Target, a MoaD/ThiS family protein from Thermoprotei: MRFCAELLGNLGRSTGGEVCVELEECVEVAEVVGRVLRALGIPLDPEELLVTGEEGEPLPAKVTTCQVGRVRIVRLYRGG

Starting binder, a nanobody: QVQLVESGGGLVQAGGSLRLSCAASGATGNIHAMTWFRQAPGKEREFVAAVTIGDGTTTYLPSVKGRFTISRDNAKNTVYLQMSSLKPEDTAVYYCGGGNVLPAKRDRDVDYWGQGTQVTVSS

In silico complex, binder last:
Amino acid sequence: MRFCAELLGNLGRSTGGEVCVELEECVEVAEVVGRVLRALGIPLDPEELLVTGEEGEPLPAKVTTCQVGRVRIVRLYRGG
Amino acid sequence: QVQLVESGGGLVQAGGSLRLSCAASGATGNIHAMTWFRQAPGKEREFVAAVTIGDGTTTYLPSVKGRFTISRDNAKNTVYLQMSSLKPEDTAVYYCGGGNVLPAKRDRDVDYWGQGTQVTVSS
Repeated sequence: MRFCAELLGNLGRSTGGEVCVELEECVEVAEVVGRVLRALGIPLDPEELLVTGEEGEPLPAKVTTCQVGRVRIVRLYRGG
Repeated sequence: QVQLVESGGGLVQAGGSLRLSCAASGATGNIHAMTWFRQAPGKEREFVAAVTIGDGTTTYLPSVKGRFTISRDNAKNTVYLQMSSLKPEDTAVYYCGGGNVLPAKRDRDVDYWGQGTQVTVSS
């Protein structure tokens, strides 16, 4: 199954905006996002990201790639 | 415009070795995996090996694992396929592919293709 992540903002500029992963089984989205960051060489922890559905909606904490096939990733910045 | 250019193909005796190169040029920012495929006459193109550009993770077709090694040189935007212990059944046109699917194991997963390089293994 294919799972795709759209990287927004400066993440999108440095990575071409989208990466997809072929998976043989359901995996928690949080785990797949970690794999994507490592595969792209992005040195950010999951705590530094917001991961949403395609329309910006929040996702359940343990949502899997069998429940959603596409997410958006945006970097969280410290508020002022 | 992205261009992928293969080189290093040729005629070799069974048991021999070849190293293929694939140089990527142009707007390569959306290339996160580079992949080798091959196509023998009358057969469908098949996956051989892939490497993830950012972390170096590799994937191999089982029948070539242990004989072929894919590697990368990110400074030159080039990947290599070191082929050893070559067999007549390895005879094919070898294609380099690139794209944003990890790993890119199917033709539809590849956004950019090279023109291919012929490898012929004689007995």

The target site spans a strand (Glu18 to Glu22), strand residue Arg2, helical residues Ser14, Thr15 and Arg38 to Leu40, and loop residues Gly16 and Gly41. The binder's CDR3 loop pairs with the strand, CDR2 meets target Ala39, and CDR1 lies by target Thr15. Numbering is sequential along each chain.

Every structure and outcome here is computed, and none is measured. Each round alters the working design, the best so far. Substituted residues belong to the binder, and their contact partners to the target.

Round 1. CDR3's Leu102 packs against Val19 and pairs its backbone with Cys20 and Glu22. Does Leu102Phe raise, lower or preserve binding?

Prediction: It lowers it sharply. No reliable pose emerges, perhaps because the ring is too bulky here.

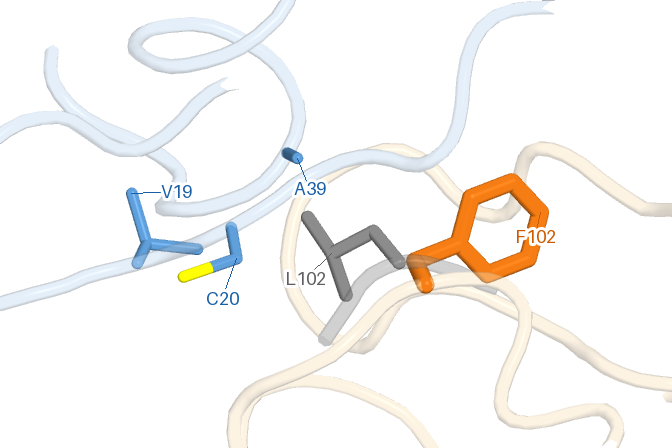
Leu102Phe by target Val19, Cys20 and Ala39, with the old side chain gray, the new orange and the target blue. Here and below, any dashes link polar atoms that lie close in one sampled model; some don't hold up in repeat predictions, and the text doesn't count them.

Round 2. CDR3's Pro103 grazes Glu22. With Pro103Asn, does the binder hold on any differently?

Prediction: Yes, it holds better, and the working design adopts Asn103. This residue packs against Glu22 and hydrogen-bonds to its backbone, probably helped by donors that proline lacks. Binder Leu102 loses its Glu22 bond but gains packing with Val21, Val36 and Ala39.

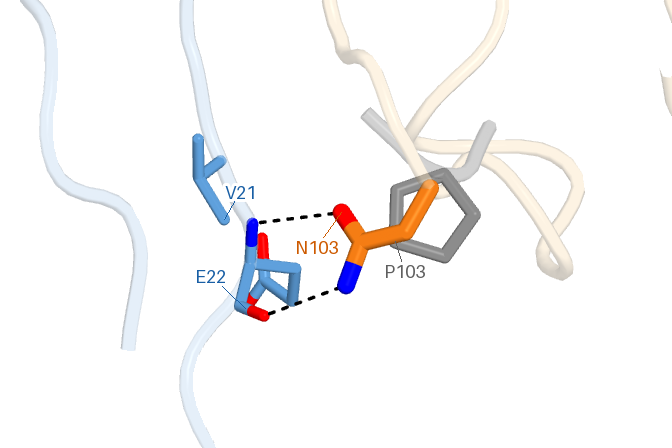
Pro103Asn by target Val21 and Glu22.

Round 3. In CDR3, Val101 rests on Cys20, while Arg106 has no lasting contact. After Val101Lys and Arg106Lys, does binding go down?

Prediction: Yes, steeply, with no dependable pose. Lysine at 101 may be repelled by target Arg2, but neither substitution is isolated.

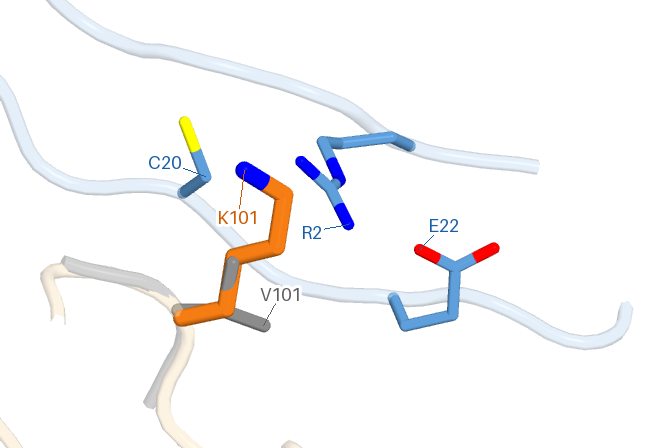
Val101Lys, overlaid on the earlier pose, by target Arg2, Cys20 and Glu22.

Round 4. CDR1's His32 hydrogen-bonds to Thr15's backbone and packs against Thr15, Val19 and Leu40; Val101 touches Cys20. Would His32Asn with Val101Ile be a gain or a loss?

Prediction: A loss. Ile101 adds packing with Arg2, but Asn32 keeps only Val19 and Leu40. Losing target Thr15 may be the cost, though either substitution could matter.

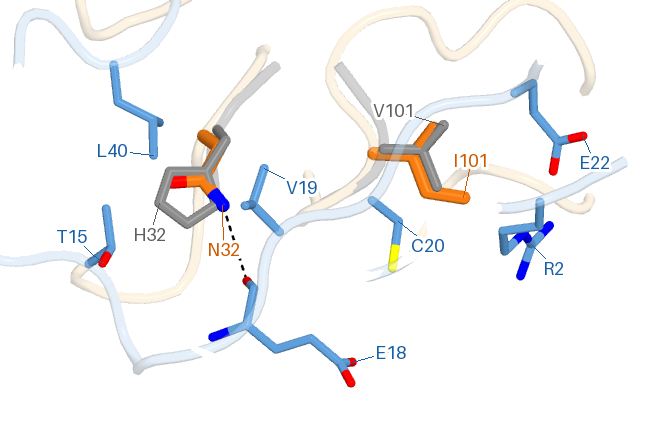
His32Asn and Val101Ile by target Arg2, Thr15, Val19, Cys20 and Leu40.

Round 5. His32 touches Thr15, Val19 and Leu40; CDR3's Asn100 packs against Glu18 and pairs backbones with Cys20. Do His32Tyr and Asn100Leu together raise, lower or preserve binding?

Prediction: They lower it, and the pose is uncertain. Tyrosine may crowd its site, or leucine may suit acidic target Glu18 poorly.

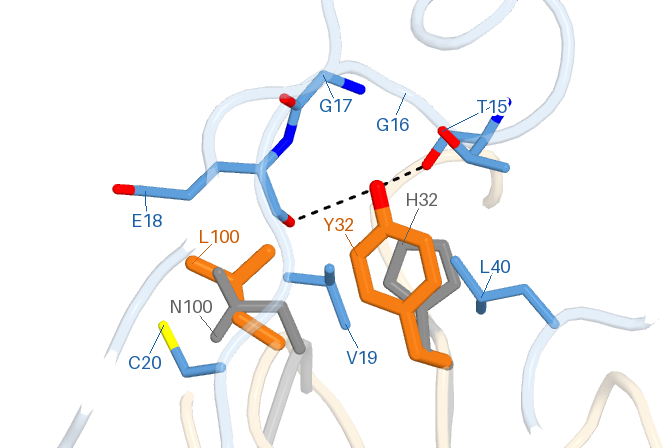
His32Tyr and Asn100Leu by target Thr15, Glu18, Val19 and Leu40.

Round 6. CDR1's Gly29 brushes Thr15 and Gly16; Leu102 bonds to Cys20 and packs against Val19, Val21, Val36 and Ala39. Do Gly29Ser and Leu102Val change the binder's hold?

Prediction: Yes, it tightens, and both carry forward. Ser29 stays peripheral. Val102 retains Cys20, Val21 and Ala39, while binder Val101 gains Arg2 and Val21. Valine's preference for strands may help, though the credit cannot be divided.

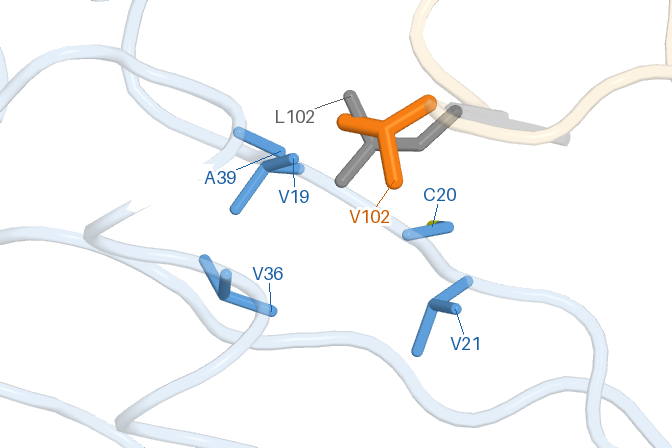
Leu102Val by target Val19, Cys20, Val21, Val36 and Ala39.

Round 7. Asn100 now hydrogen-bonds to Glu18 and still pairs with Cys20. After Asn100Gln, does binding fall?

Prediction: No, it stays about level, so Asn100 remains. The longer amide keeps both bonds and adds packing, apparently doing much the same job. Binder Asp111 takes over Asp109's salt bridge to target Arg2.

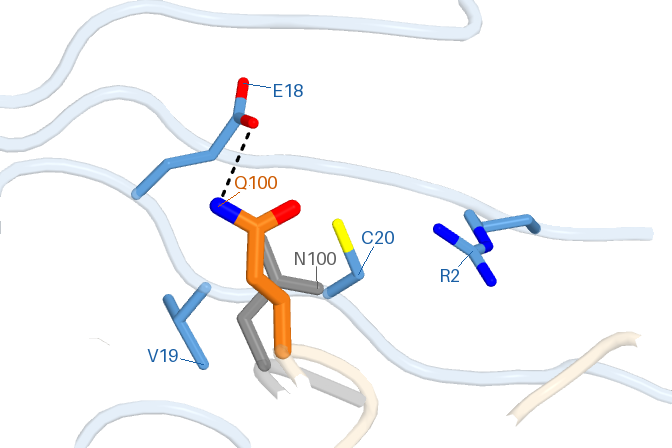
Asn100Gln by target Arg2, Glu18 and Cys20.

Round 8. Ser29 skims Thr15 and Gly16; Asn103 packs against Glu22 and bonds to its backbone. Is Ser29Thr with Asn103Asp a gain or a loss?

Prediction: A large loss. Thr29 remains marginal. Asp103 leaves Glu22 for a salt bridge with Arg35, and binder Asp109 loses its bridge to Arg2. Repulsion from target Glu22 is plausible, although Asn103Asp is not tested alone.

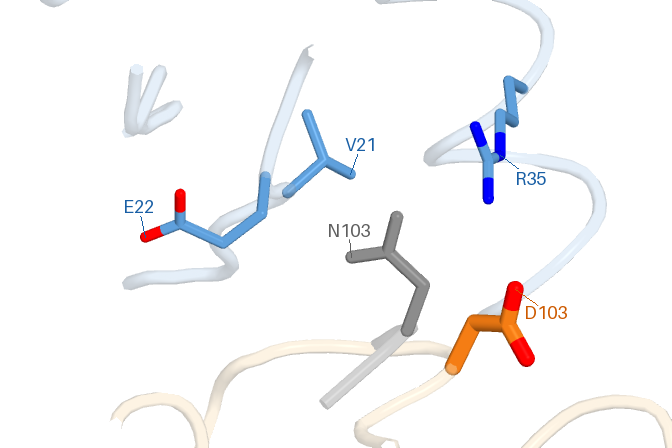
Asn103Asp by target Val21, Glu22 and Arg35.

Round 9. In CDR3, Arg108's backbone hydrogen-bonds to Arg2, and Asp109 forms a salt bridge with Arg2 while lying near Glu22. Do Arg108Phe and Asp109Asn raise, lower or preserve binding?

Prediction: They lower it greatly, leaving no trustworthy pose. Both links to target Arg2 may suffer.

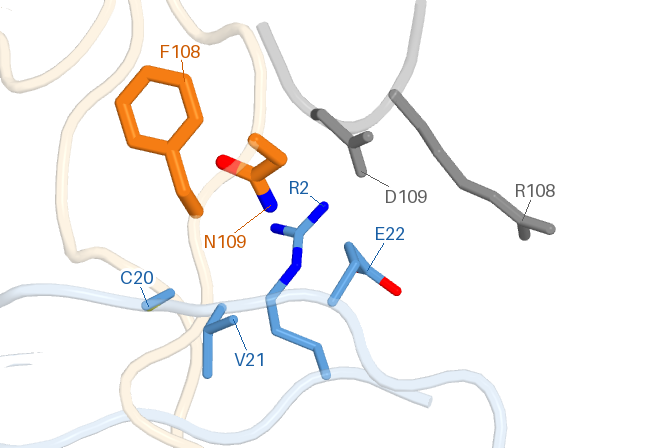
Arg108Phe and Asp109Asn, overlaid on the earlier pose, by target Arg2 and Glu22.

Round 10. Asn103 holds Glu22, and Asp109 pairs with Arg2. With Asn103Ser and Asp109Ser, does the binder hold on differently?

Prediction: Yes, far more weakly, and its placement is uncertain. Serine is short and uncharged, so it may replace neither contact.

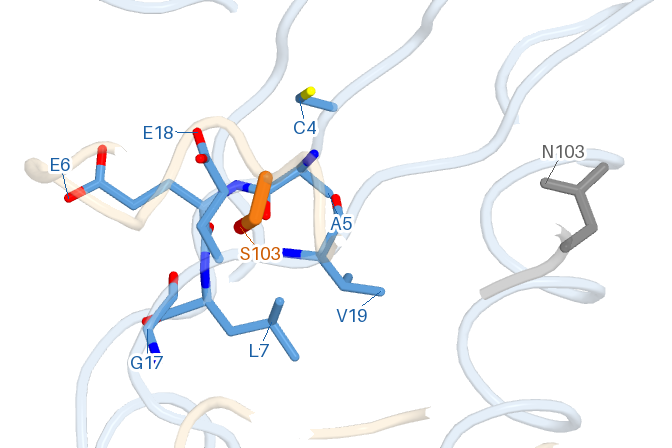
Asn103Ser, overlaid on the earlier pose, with target Cys4 to Leu7 and Gly17 to Val19.

Round 11. Asn103 bonds to Glu22's backbone. After Asn103Gln alone, does binding go down?

Prediction: Yes, sharply. Gln103 finds no stable contact, and binder Val102 loses Val21. One extra methylene probably puts the amide out of position.

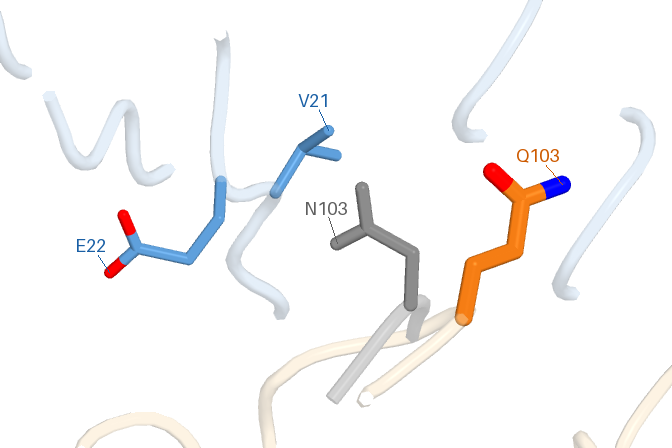
Asn103Gln by target Val21 and Glu22.

Round 12. Asn100 hydrogen-bonds to Glu18 and pairs with Cys20. Would Asn100Arg be a gain or a loss?

Prediction: A large gain, and Arg100 joins the working design. It keeps the Cys20 pairing, packs against Glu18 and forms a salt bridge with it. That attraction, which neutral amides cannot supply, seems to outweigh the like charge of nearby target Arg2.

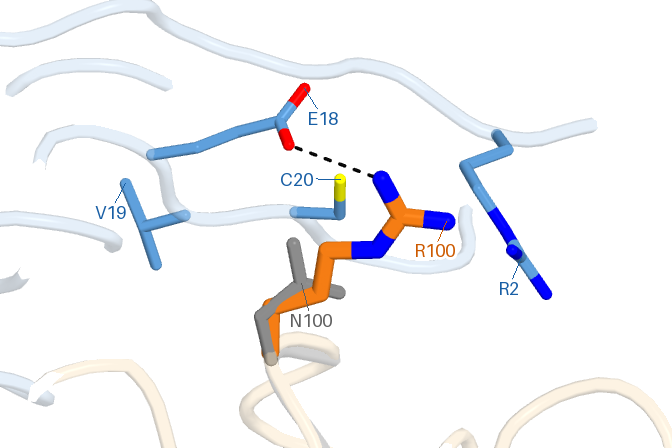
Asn100Arg by target Arg2, Glu18 and Cys20.

Round 13. CDR2's Asp55 packs against Ala39 and shares a backbone bond with it. Does Asp55Arg raise, lower or preserve binding?

Prediction: It lowers it greatly. Arg55 keeps those contacts but sits near positive Arg38, a likely source of repulsion. Binder Thr52 and Gly54 both lose Ala39, though Val101 gains Glu22.

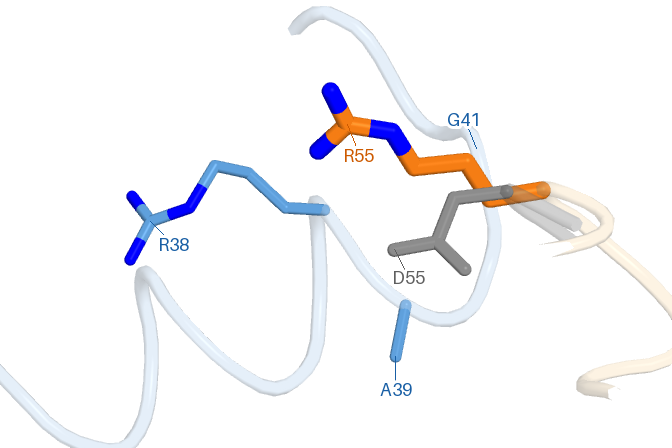
Asp55Arg by target Arg38, Ala39 and Gly41.

Round 14. Ser29 lightly touches Ser14, Thr15 and Gly16. Does Ser29Gln change the binder's hold?

Prediction: Not really, so Ser29 stays. Gln29 also brushes Arg13, but all its contacts are faint, suggesting a tolerant edge position.

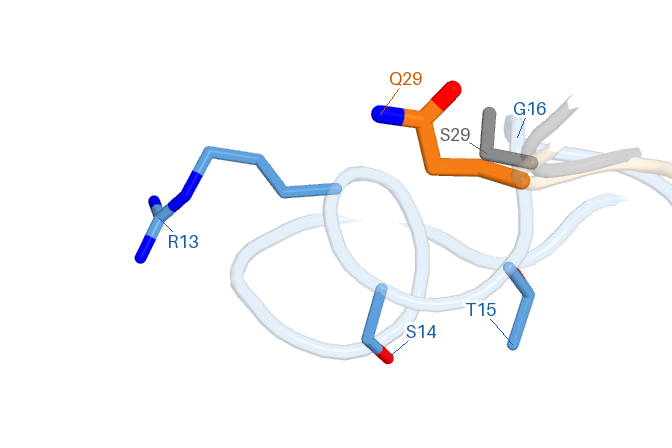
Ser29Gln by target Arg13 to Gly16.

Round 15. Asp55 packs against and bonds to Ala39. After Asp55Ile, does binding drop?

Prediction: Yes, it drops. Ile55 keeps Ala39 and adds packing with Arg38, yet binder Thr52 and Gly54 again lose Ala39. Aspartate may support the loop's shape while complementing target Arg38.

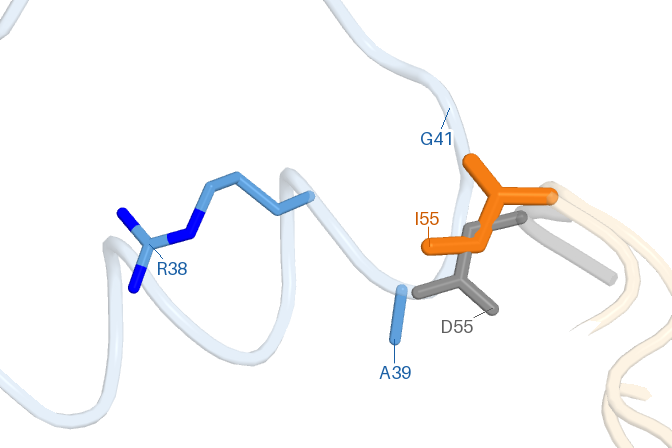
Asp55Ile by target Arg38, Ala39 and Gly41.

Round 16. Arg108 bonds to Arg2 through its backbone. Is Arg108Leu a gain or a loss?

Prediction: A heavy loss, with no reliable pose. The contacts do not explain this, since leucine has the same backbone.

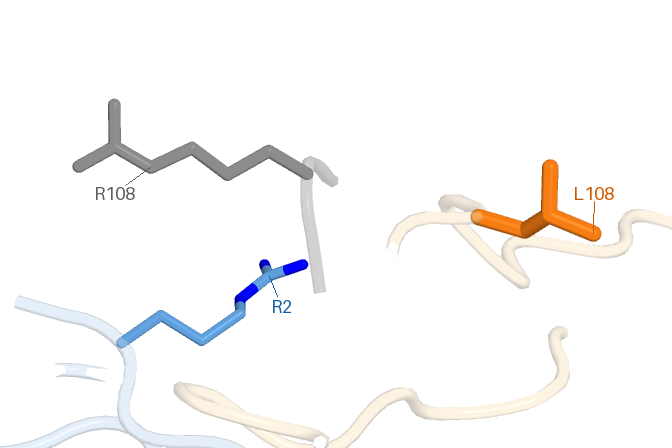
Arg108Leu, overlaid on the earlier pose, by target Arg2.

Round 17. CDR2's Gly54 shares a backbone bond with Ala39. Does Gly54Thr raise, lower or preserve binding?

Prediction: It lowers it sharply. Thr54 bonds to Ala39's backbone and packs against Leu40, and binder Asp109 gains packing with Glu22, but binder Asp55 loses Ala39. The loop may need glycine's flexibility.

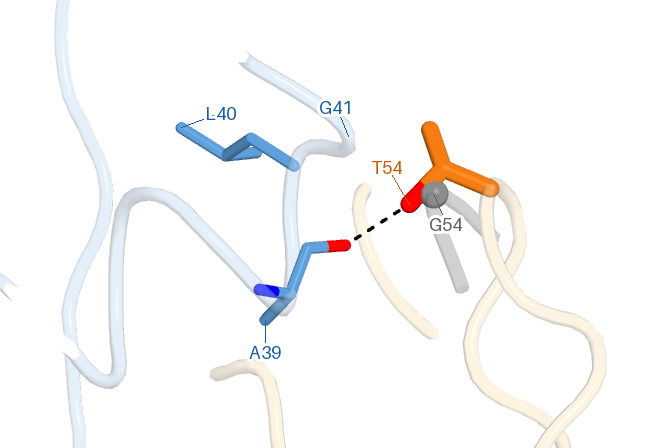
Gly54Thr by target Ala39, Leu40 and Gly41.

Round 18. Asp109 pairs with Arg2, close to Glu22. With Asp109Asn alone, does the binder hold on differently?

Prediction: Yes, much less well, with no dependable pose. Asparagine is similar in size but neutral, so the salt bridge probably matters more than any repulsion from target Glu22.

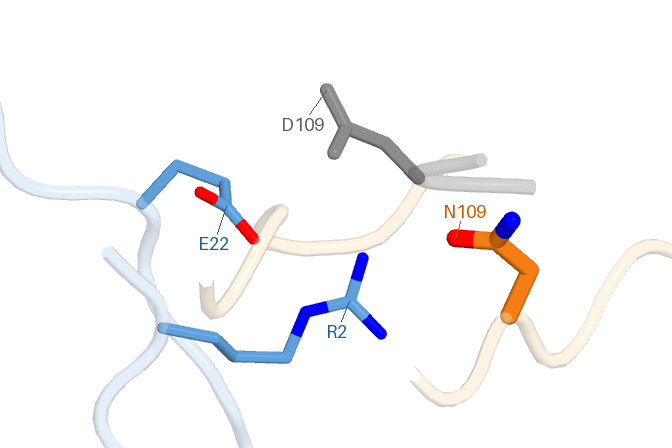
Asp109Asn, overlaid on the earlier pose, by target Arg2 and Glu22.

Round 19. Gly54 bonds to Ala39, and Asp109 pairs with Arg2. After Gly54Lys and Asp109Val, does binding go down?

Prediction: Yes, steeply, and the pose is unresolved. Losing either the glycine or the negative charge could suffice.

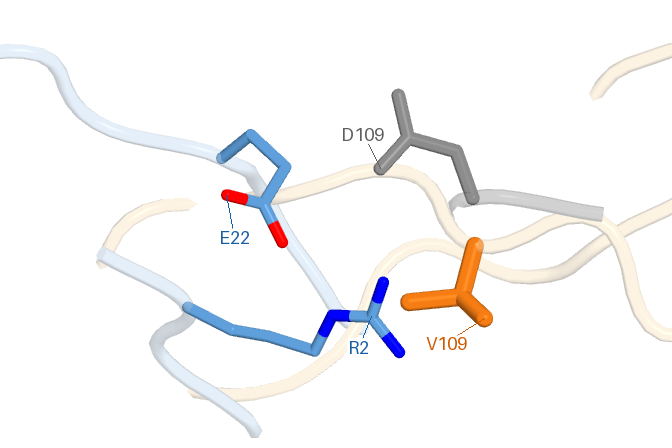
Asp109Val, overlaid on the earlier pose, by target Arg2 and Glu22.

The best design overall comes from round 12 and carries Gly29Ser, Asn100Arg, Leu102Val and Pro103Asn. It has a confidently modelled interface and is predicted to bind far better than the starting nanobody.

Final sequence: QVQLVESGGGLVQAGGSLRLSCAASGATSNIHAMTWFRQAPGKEREFVAAVTIGDGTTTYLPSVKGRFTISRDNAKNTVYLQMSSLKPEDTAVYYCGGGRVVNAKRDRDVDYWGQGTQVTVSS

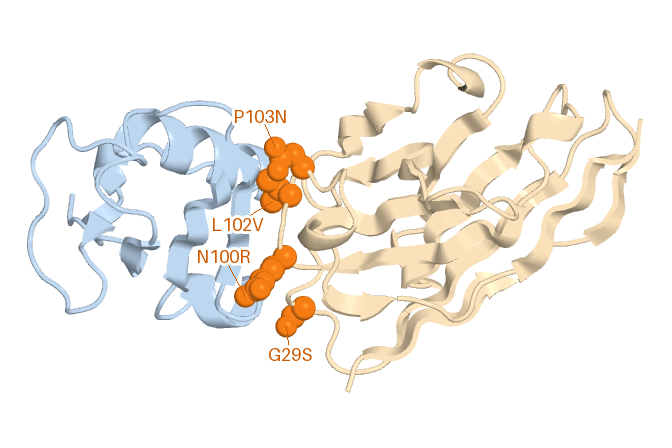
The final complex, with the target pale blue, the binder pale orange and side chains that differ from the start as orange spheres.

For this target, the predictions favor a CDR3 that pairs backbones with target Cys20 and matches the charges nearby: Arg100 for target Glu18, and Asp109 for target Arg2. They favor compact hydrophobic residues at binder positions 101 and 102 against target Val21, asparagine at 103 for the backbone of target Glu22, and keeping Arg108, whose side chain's role is unclear.

In CDR2, they favor Thr52, Gly54 and Asp55 around target Ala39. In CDR1, they favor His32 against target Thr15, Val19 and Leu40, though its replacements appear only in pairs, while position 29 seems tolerant. They disfavor a bulky ring at binder position 102, a longer amide at 103, a side chain at 54, a positive or hydrophobic residue at 55, and losing the charge at 108 or 109.